Substitutions in a nanobody modelled against UPF0178 protein DMR_20710

A glutamate stands out among the leucines and alanines that line a helical surface of UPF0178 protein DMR_20710, from Solidesulfovibrio magneticus. This surface was the site for a 123-residue nanobody (VHH). Every structure and outcome described here came from computational prediction, and binding was never measured.

Target sequence: MKIYADADALPTPIKDILCRAAMRRGIALVLVANKALRFPESPHITAVRVGQGFDVVDGVIVERVAPGDLVITADIPLAAQVVEKDAHALNPRGERYTRDNILGKLAMRGLLSELRDSGVVTGGPPPLSNRDREAFANQLDQFLRQYTGN

Starting nanobody: QVQLVESGGGLVQAGGSLRLSCAASGFTSSAYVSGWYRQAPGKEREFVAAILSSDGITYYADSVKGRFTISRDNAKNTVYLQMNSLKPEDTAVYYCAVLIYDLRDAGKPLKYWGQGTQVTVSS

Folding the sequences together gives this model.
């Protein structure tokens, strides 16, 4: 089991949580980015540098992800492709994306996008809070315990 | 295949109430968005309200917030629009819509429309 993340899009506190969890549990973490990254040296953490473009990072993740792997993403279309491949998706705010909820998330995202394109103000997400960071850490830990028995 | 049947339209006095229904059939997705749109004569179709089938999350156009309520009856596969405090500006043909996504093609929603039901609000 491996963890993948788009490190260019990932909030720094979430990246720190991921790196610590990977090192503590000995789980492979793959950070995919088009920018230079700073991260702890560890045999468990690797970076994959890709060319510019939003779709390039997502494409690399979808290509490499295998059943049972975990992807950290807020991007609902990416999460849908991950779930379709029998892998797991976790949002940086601690929400799991599943086969049961992802189609509805896609549909609502599509509707909100249509409304924004026609000039309706939908608002953006709030800034990442301490509650969000705690929720993410708890969900990540709960998920990883299932696969490590701890 | 997919069928959306609206009912409940009619003539109502300003300040009155009306409840629209949309019975859906012909698809097997357990997660989709149901919504209402409306089109007044000479105007573009505009969004009114939507509800997510799986967890009941709703969204409303600003022009109807507080007056309209979208809801769903899972047993009947029916979505309702309760319209209260109706105004002449609410006069339009109201269309039921369903958005369905396929995991294999997350970028291409399938959107289905009902035939529409007329709502006329007199002063």
């Amino acid at each position: 089991m491996k963890i993948y993340a788009d490190a260019d899009a990932l909030p720094t506190p979430i990246k720190d949580i991921l790196c610590r969890a990977a090192m503590r549990r000995g789980i492979a973490l793959v950070l995919v980015a088009n920018k230079a990254l700073r991260f702890p040296e560890s045999p468990h953490i690797t970076a994959v540098r890709v060319g510019q473009g939003f779709d390039v990072v997502d494409g690399v993740i979808v290509e490499r992800v295998a059943p049972g792997d975990l992807v950290i993403t807020a991007d609902i279309p990416l999460a849908a492709q991950v779930v379709e491949k029998d892998a797991h998706a976790l949002n940086p705010r601690g929400e799991r994306y599943t086969r049961d909820n992802i189609l509805g998330k896609l549909a609502m995202r599509g509707l909100l996008s249509e409304l924004r394109d026609s000039g309706v103000v939908t608002g953006g997400p709030p800034p990442l809070s301490n509650r969000d960071r705690e929720a993410f850490a708890n969900q990540l830990d709960q998920f990883l315990r299932q696969y490590t028995g701890n | 295949q997919v069928q959306l049947v609206e009912s409940g339209g009619g003539l109502v006095q300003a300040g009155g109430s009306l409840r629209l229904s949309c019975a859906a059939s012909g698809f097997t997705s357990s997660a989709y968005v149901s919504g209402w749109y409306r089109q007044a004569p000479g105007k573009e179709r505009e969004f009114v309200a939507a509800i997510l089938s799986s967890d009941g999350i709703t969204y409303y156009a600003d022009s109807v917030k507080g007056r309209f309520t979208i809801s769903r009856d899972n047993a009947k596969n029916t979505v309702y629009l309760q319209m209260n405090s109706l105004k002449p500006e609410d006069t339009a043909v109201y269309y039921c819509a369903v958005l369905i996504y396929d995991l294999r093609d997350a970028g291409k929603p399938l959107k289905y429309w009902g035939q529409g039901t007329q709502v006329t609000v007199s002063s």

Residues are numbered sequentially along each chain, not by an antibody scheme. At the outset, the binder's CDR3 residue K111 formed a salt bridge with that glutamate, target E114. Binder V33, F47, A50, L52 and Y59 covered the helical stretch from target A107 to L115, while binder Y101 lay against target L106, A107 and G110. All substitutions were in the binder, and each candidate was compared with the parent sequence, the best design up to that point.

1. D102T with A106P left computed binding about level. In CDR3, proline kept the alanine's contacts with target P77 and L106 and added A80 and Q81, while threonine, like the aspartate, only grazed the target. The wider footprint brought no evident benefit, and neither substitution was retained.

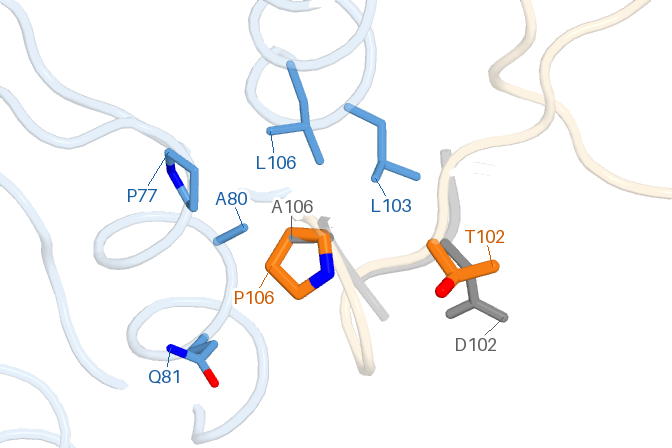
A106P and D102T near target P77, A80, Q81, L103 and L106, with old side chains in gray, new ones in orange and target residues in blue. In every panel, a dashed line is a polar contact in that particular model; the text goes by what most predictions agree on, which may be fewer bonds.

2. A106P with K111R also ranked alongside the parent sequence, which stayed in place. The proline ring again reached target A80 and Q81. Arginine preserved the salt bridge to target E114, as expected when one long, positively charged side chain replaces another.

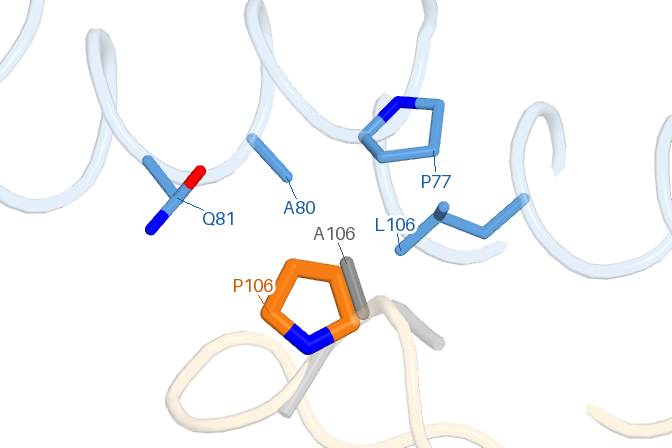
A106P beside target P77, A80, Q81 and L106.

3. D102T with L103W was computed to be unfavorable. The CDR3 leucine had rested against target A80, E84, I102 and L103, but this candidate could not be placed reliably. D102T had been tolerated in the first candidate, so the bulkier tryptophan may have suited this version of the loop poorly.

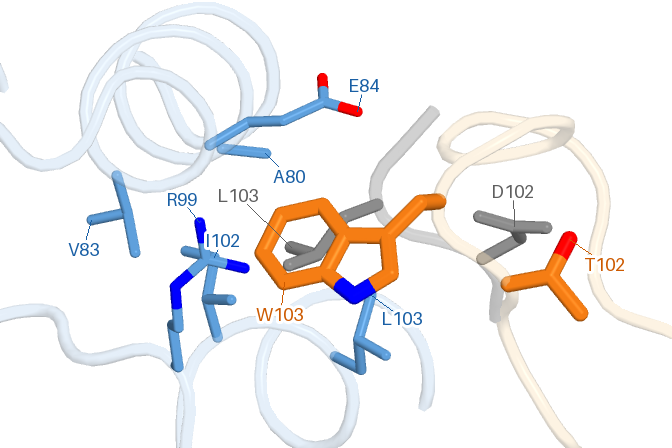
L103W and D102T with target A80, V83, E84, R99, I102 and L103.

4. D102T with K111R made no appreciable difference in silico and was not kept. Threonine brushed target L103 and L106, and arginine paired with target E114. Either basic residue appeared able to serve that glutamate.

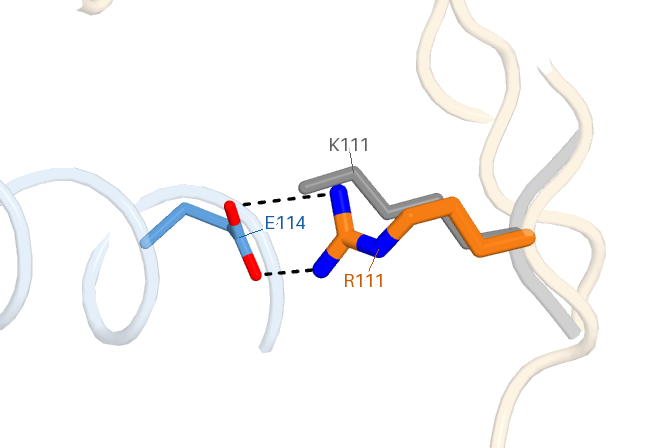
K111R and target E114, with the old binder laid onto the new pose.

5. With A31W, L52I, Y59S and Y101D, computed binding fell sharply, and no dependable pose emerged. The original residues, spread over all three CDRs, had covered target L103, L106, A107, M108, G110, L112 and L115. Exchanging two aromatic rings for small polar groups plausibly left this nonpolar surface poorly matched, although no single substitution could be blamed.

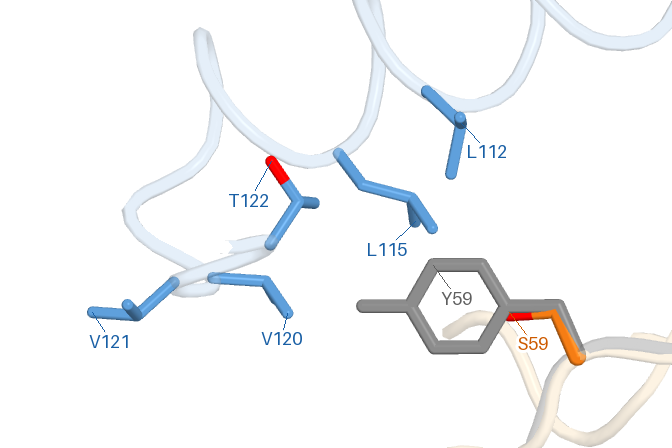
Y59S near target L112, L115 and V120, with the variant laid onto the earlier design's pose.

6. S30G, Y32S, A106P and K111R together outperformed the parent sequence in silico and were all carried forward. Proline and arginine made the contacts already described. In CDR1, position 30 stayed clear of the target, while the new serine lightly touched target A107, which binder L52 now contacted too. Because A106P with K111R had been neutral, the gain seemed to require one or both CDR1 substitutions, perhaps through a better seating of the loop.

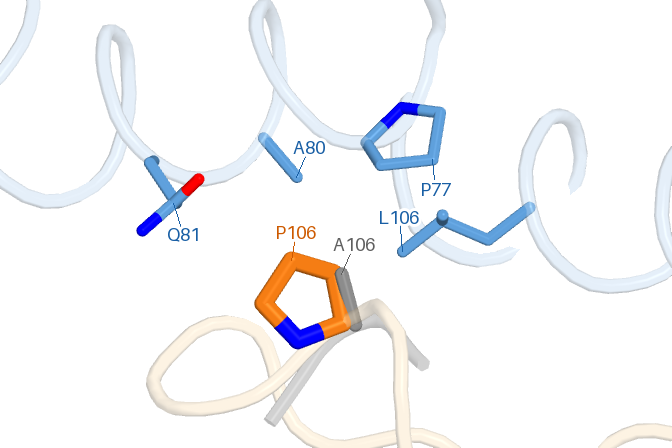
A106P with target P77, A80, Q81 and L106.

7. L103W with G107L was computed to be favorable, giving a new parent sequence. Where the CDR3 glycine had made no stable contact, leucine lay against target P77, Q81 and L106. Tryptophan exchanged target A80 for V83 and R99 while keeping E84, I102 and L103. Nearby, binder P106 moved from target P77 and A80 to E84, which binder R104 released. Filling unused surface with a nonpolar side chain was a plausible source of the gain, but the two substitutions were not separated.

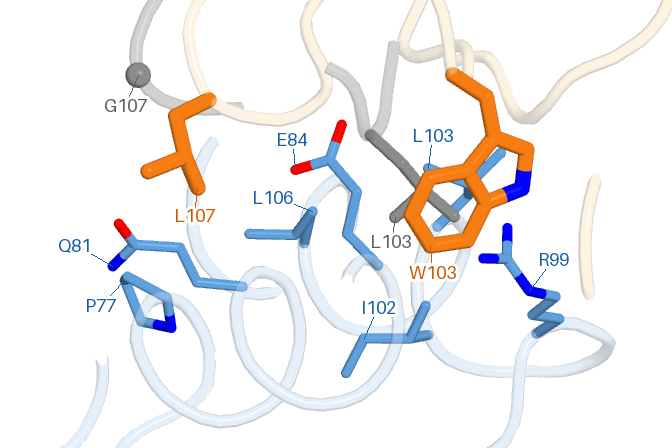
L103W and G107L with target P77, Q81, E84, R99, I102, L103 and L106, the old binder laid onto the new pose.

8. Y101F with R111N was inferior by the score. Phenylalanine held the tyrosine's contacts with target L103, L106 and A107, but the short, neutral asparagine lost the salt bridge to target E114. Binder L52 and P106 also shed contacts, while F47 gained target V120. The missing charge pair was the most visible explanation, though removal of the tyrosine hydroxyl may have mattered too.

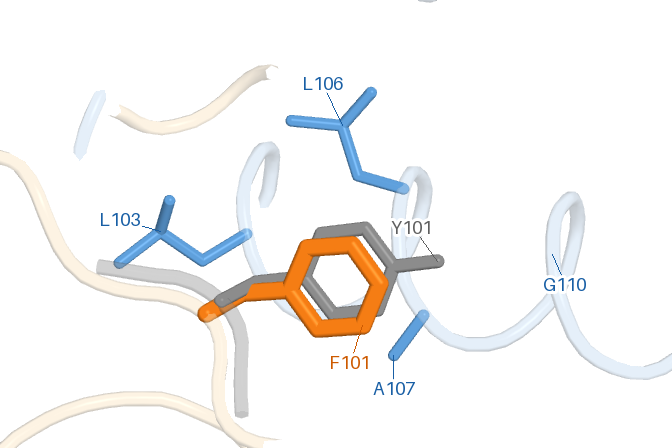
Y101F against target L103, L106, A107 and G110.

9. S54I with L107Y underperformed by a wide margin in silico. Position 54 in CDR2 skimmed target G104 with either residue. Tyrosine at 107 kept target P77 but gave up Q81 and L106, and binder L52 lost target L111. Although binder P106 picked up target P77 and L106, the large, flat ring appeared to fit less well than leucine.

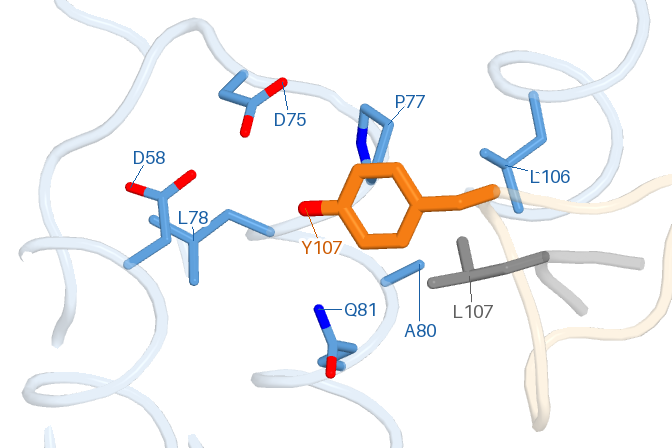
L107Y near target P77, A80, Q81 and L106.

10. Y101F with L107I was computed to be strongly unfavorable, and the pose became uncertain. Both original residues had touched target L106. Phenylalanine had preserved its contacts in candidate 8, so isoleucine, which branches closer to the backbone than leucine, may have disturbed the fit. The combination could equally have been responsible.

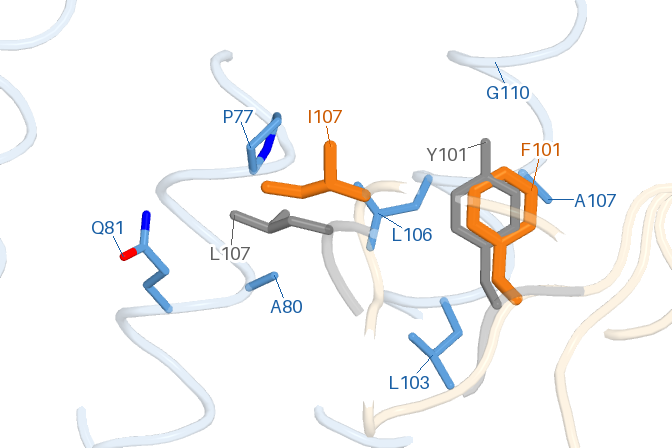
Y101F and L107I with target P77, Q81, L103, L106 and A107.

11. Computed binding dropped steeply with V33F, L52I, Y59F and Y101E. The replaced residues had formed much of the nonpolar interface, with binder V33, L52 and Y59 all meeting target L111. No trustworthy pose was obtained, so crowding at 33 and a charge at 101 remained only possible causes.

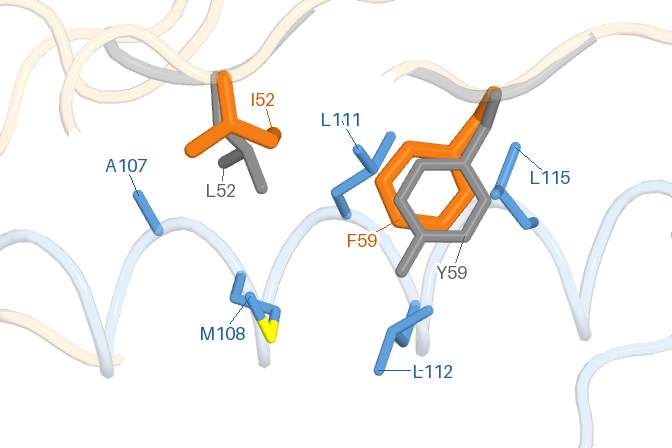
Y59F and L52I near target A107, M108, L111, L112 and L115, with the variant laid onto the earlier design's pose.

12. Y101E with D102R was far inferior by the score and yielded no reliable complex. Tyrosine had covered target L103, L106 and A107, none of which offers a carboxylate a charged partner. This fitted the other candidates with an acid at 101, although the charge reversal at the peripheral position 102 could have contributed.

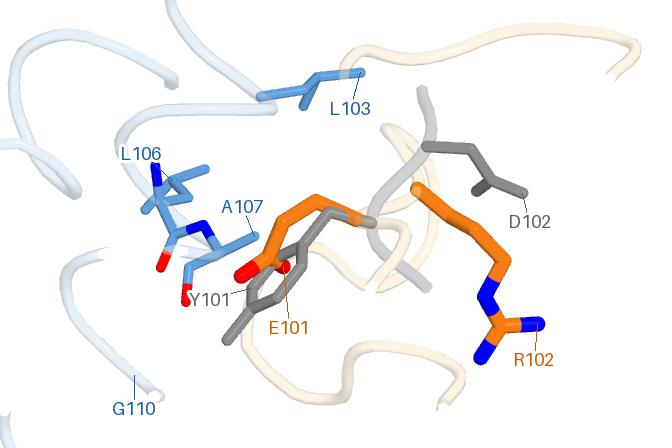
Y101E and D102R near target L103, L106, A107 and G110.

13. I57S, Y59R, Y101V and P106I together left computed binding essentially unchanged and were not adopted. Serine, like the isoleucine it replaced, only edged target M108. Arginine kept target L112 but lost L111 and L115, and valine lost target L103. Isoleucine at 106 added target A80 and Q81, and binder F47, L52 and L99 found new partners as A50 and L52 left target L111. Gains and losses may have cancelled in a slightly shifted pose.

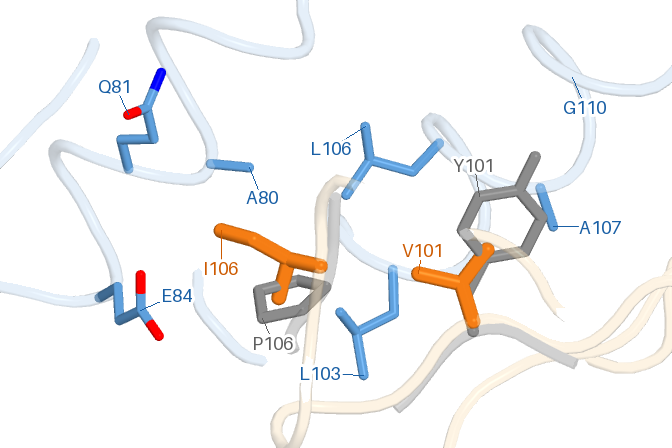
P106I and Y101V with target A80, Q81, E84, L103, L106 and A107.

14. L52W with R111K underperformed severely in silico, with no credible pose. The CDR2 leucine had sat against target A107, M108 and L111. Lysine had bridged to target E114 in the starting design, which made the much larger tryptophan the likelier cause, presumably through crowding against the helix.

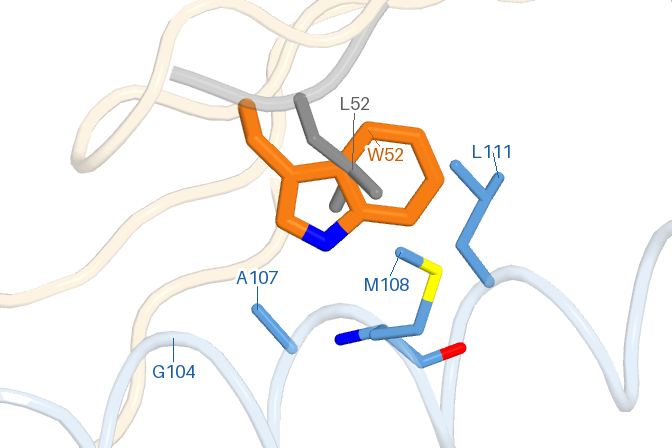
L52W beside target G104, A107, M108 and L111.

15. Computed binding rose with L99V and W103D, and this candidate became the parent sequence. Neither residue at 99 touched the target consistently. Aspartate gave up the tryptophan's contacts with target V83, E84, R99 and I102 and merely brushed target L103. Binder P106 left target E84, while binder F47 reached target V120. The contacts did not explain the gain, but they showed that a large side chain at 103 was dispensable.

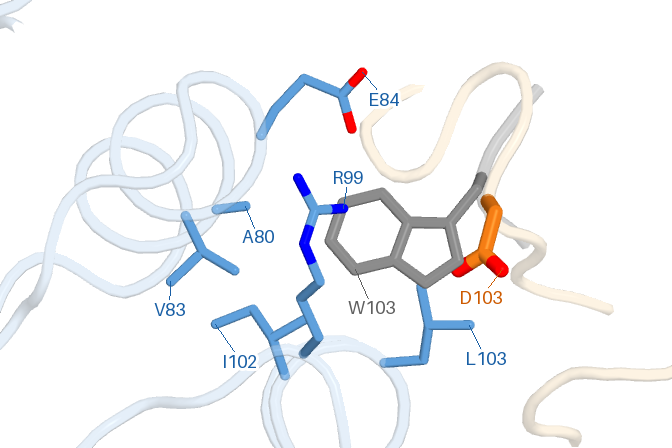
W103D with target A80, V83, E84, R99, I102 and L103.

16. I57M with Y101V was computed to be highly unfavorable, leaving the pose unresolved. Binder I57 had been in contact with target M108, and Y101 with target L103, L106 and A107. Valine covers less surface than tyrosine, but it had been tolerated in candidate 13, so any cost probably depended on the surrounding sequence. The methionine may also have played a part.

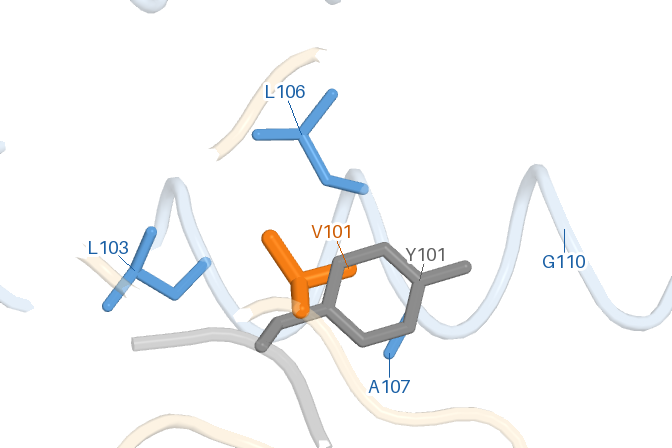
Y101V near target L103, L106, A107 and G110.

17. With I57L and D103A, computed binding went down. Leucine had a looser hold on target M108 than isoleucine, and alanine made only glancing contacts around target A80, E84 and L103. Binder R104 and P106 gained contacts, but binder A31 lost target L103 and binder L107 lost target Q81 and L106. These scattered touches apparently did not make up for the firmer packing that was lost.

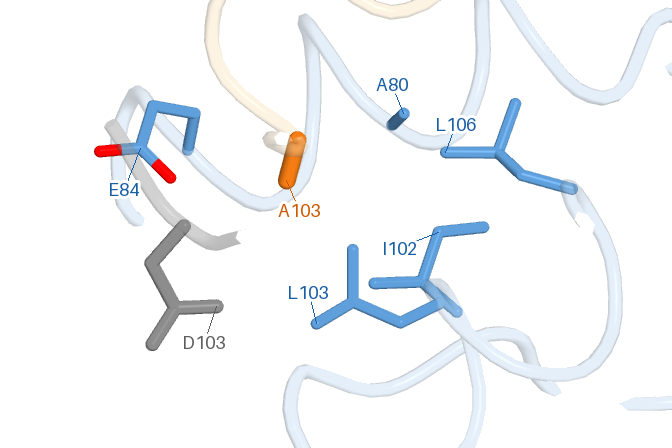
D103A with target A80, E84, I102, L103 and L106, the old binder laid onto the new pose.

18. Y59Q, Y101W, D102G and P106E were together markedly inferior by the score, and the binder could not be positioned with confidence. Binder Y59 had spanned target M108, L111, L112 and L115, a surface to which polar glutamine seemed ill suited. The three CDR3 substitutions altered bulk, flexibility and charge at once, so the cause could not be assigned.

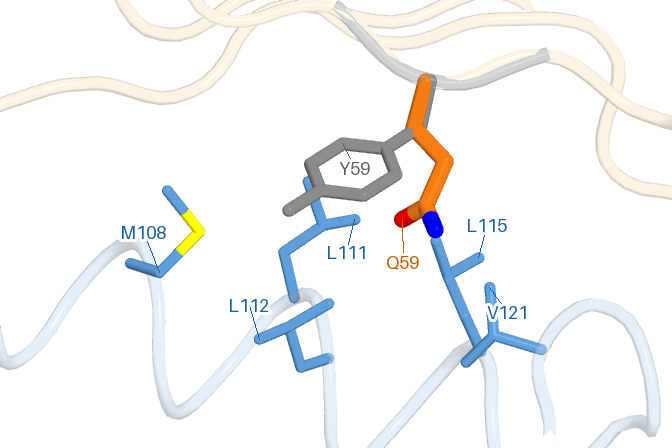
Y59Q near target M108, L111, L112 and L115, with the variant laid onto the earlier design's pose.

Candidate 15 was the best design overall. It differed from the start by S30G, Y32S, L99V, L103D, A106P, G107L and K111R, and its computed binding was far better. Its interface was predicted with confidence and included a hydrogen bond from the framework residue Y37 to target E114.

Final nanobody: QVQLVESGGGLVQAGGSLRLSCAASGFTSGASVSGWYRQAPGKEREFVAAILSSDGITYYADSVKGRFTISRDNAKNTVYLQMNSLKPEDTAVYYCAVVIYDDRDPLKPLRYWGQGTQVTVSS

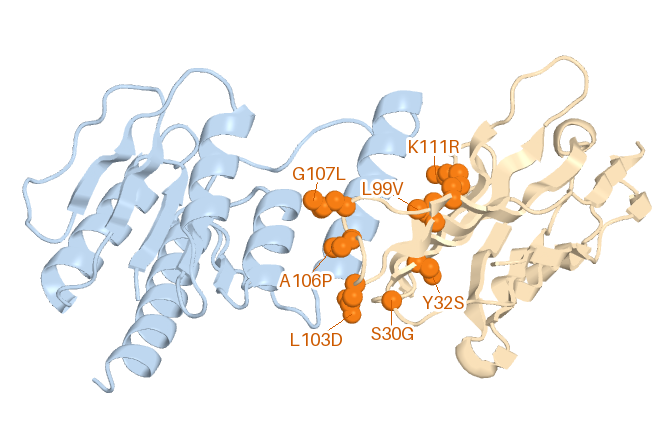
The final complex, with the target in pale blue, the binder in pale orange and side chains that differ from the start as orange spheres.

Overall, the predictions favored close nonpolar coverage of the target helix from L103 to L115. Binder A31, V33, F47, A50, L52, I57, Y59 and Y101 supplied it, with aliphatic side chains at 52 and 57 and tyrosines at 59 and 101, though the tyrosines were replaced without net cost in one combination. Leucine was preferred at binder 107, against target P77, Q81 and L106. Target E114 was best matched by arginine or lysine at binder 111, while binder 103 needed no bulk.

The predictions argued against an acid at binder 101, tryptophan at 52, tyrosine or isoleucine at 107, and loss of the positive charge at 111. Each of these was tested alongside other substitutions, so the individual preferences remained inferences. A broader footprint did not by itself improve computed binding, and the favored designs kept both the nonpolar core and the salt bridge intact.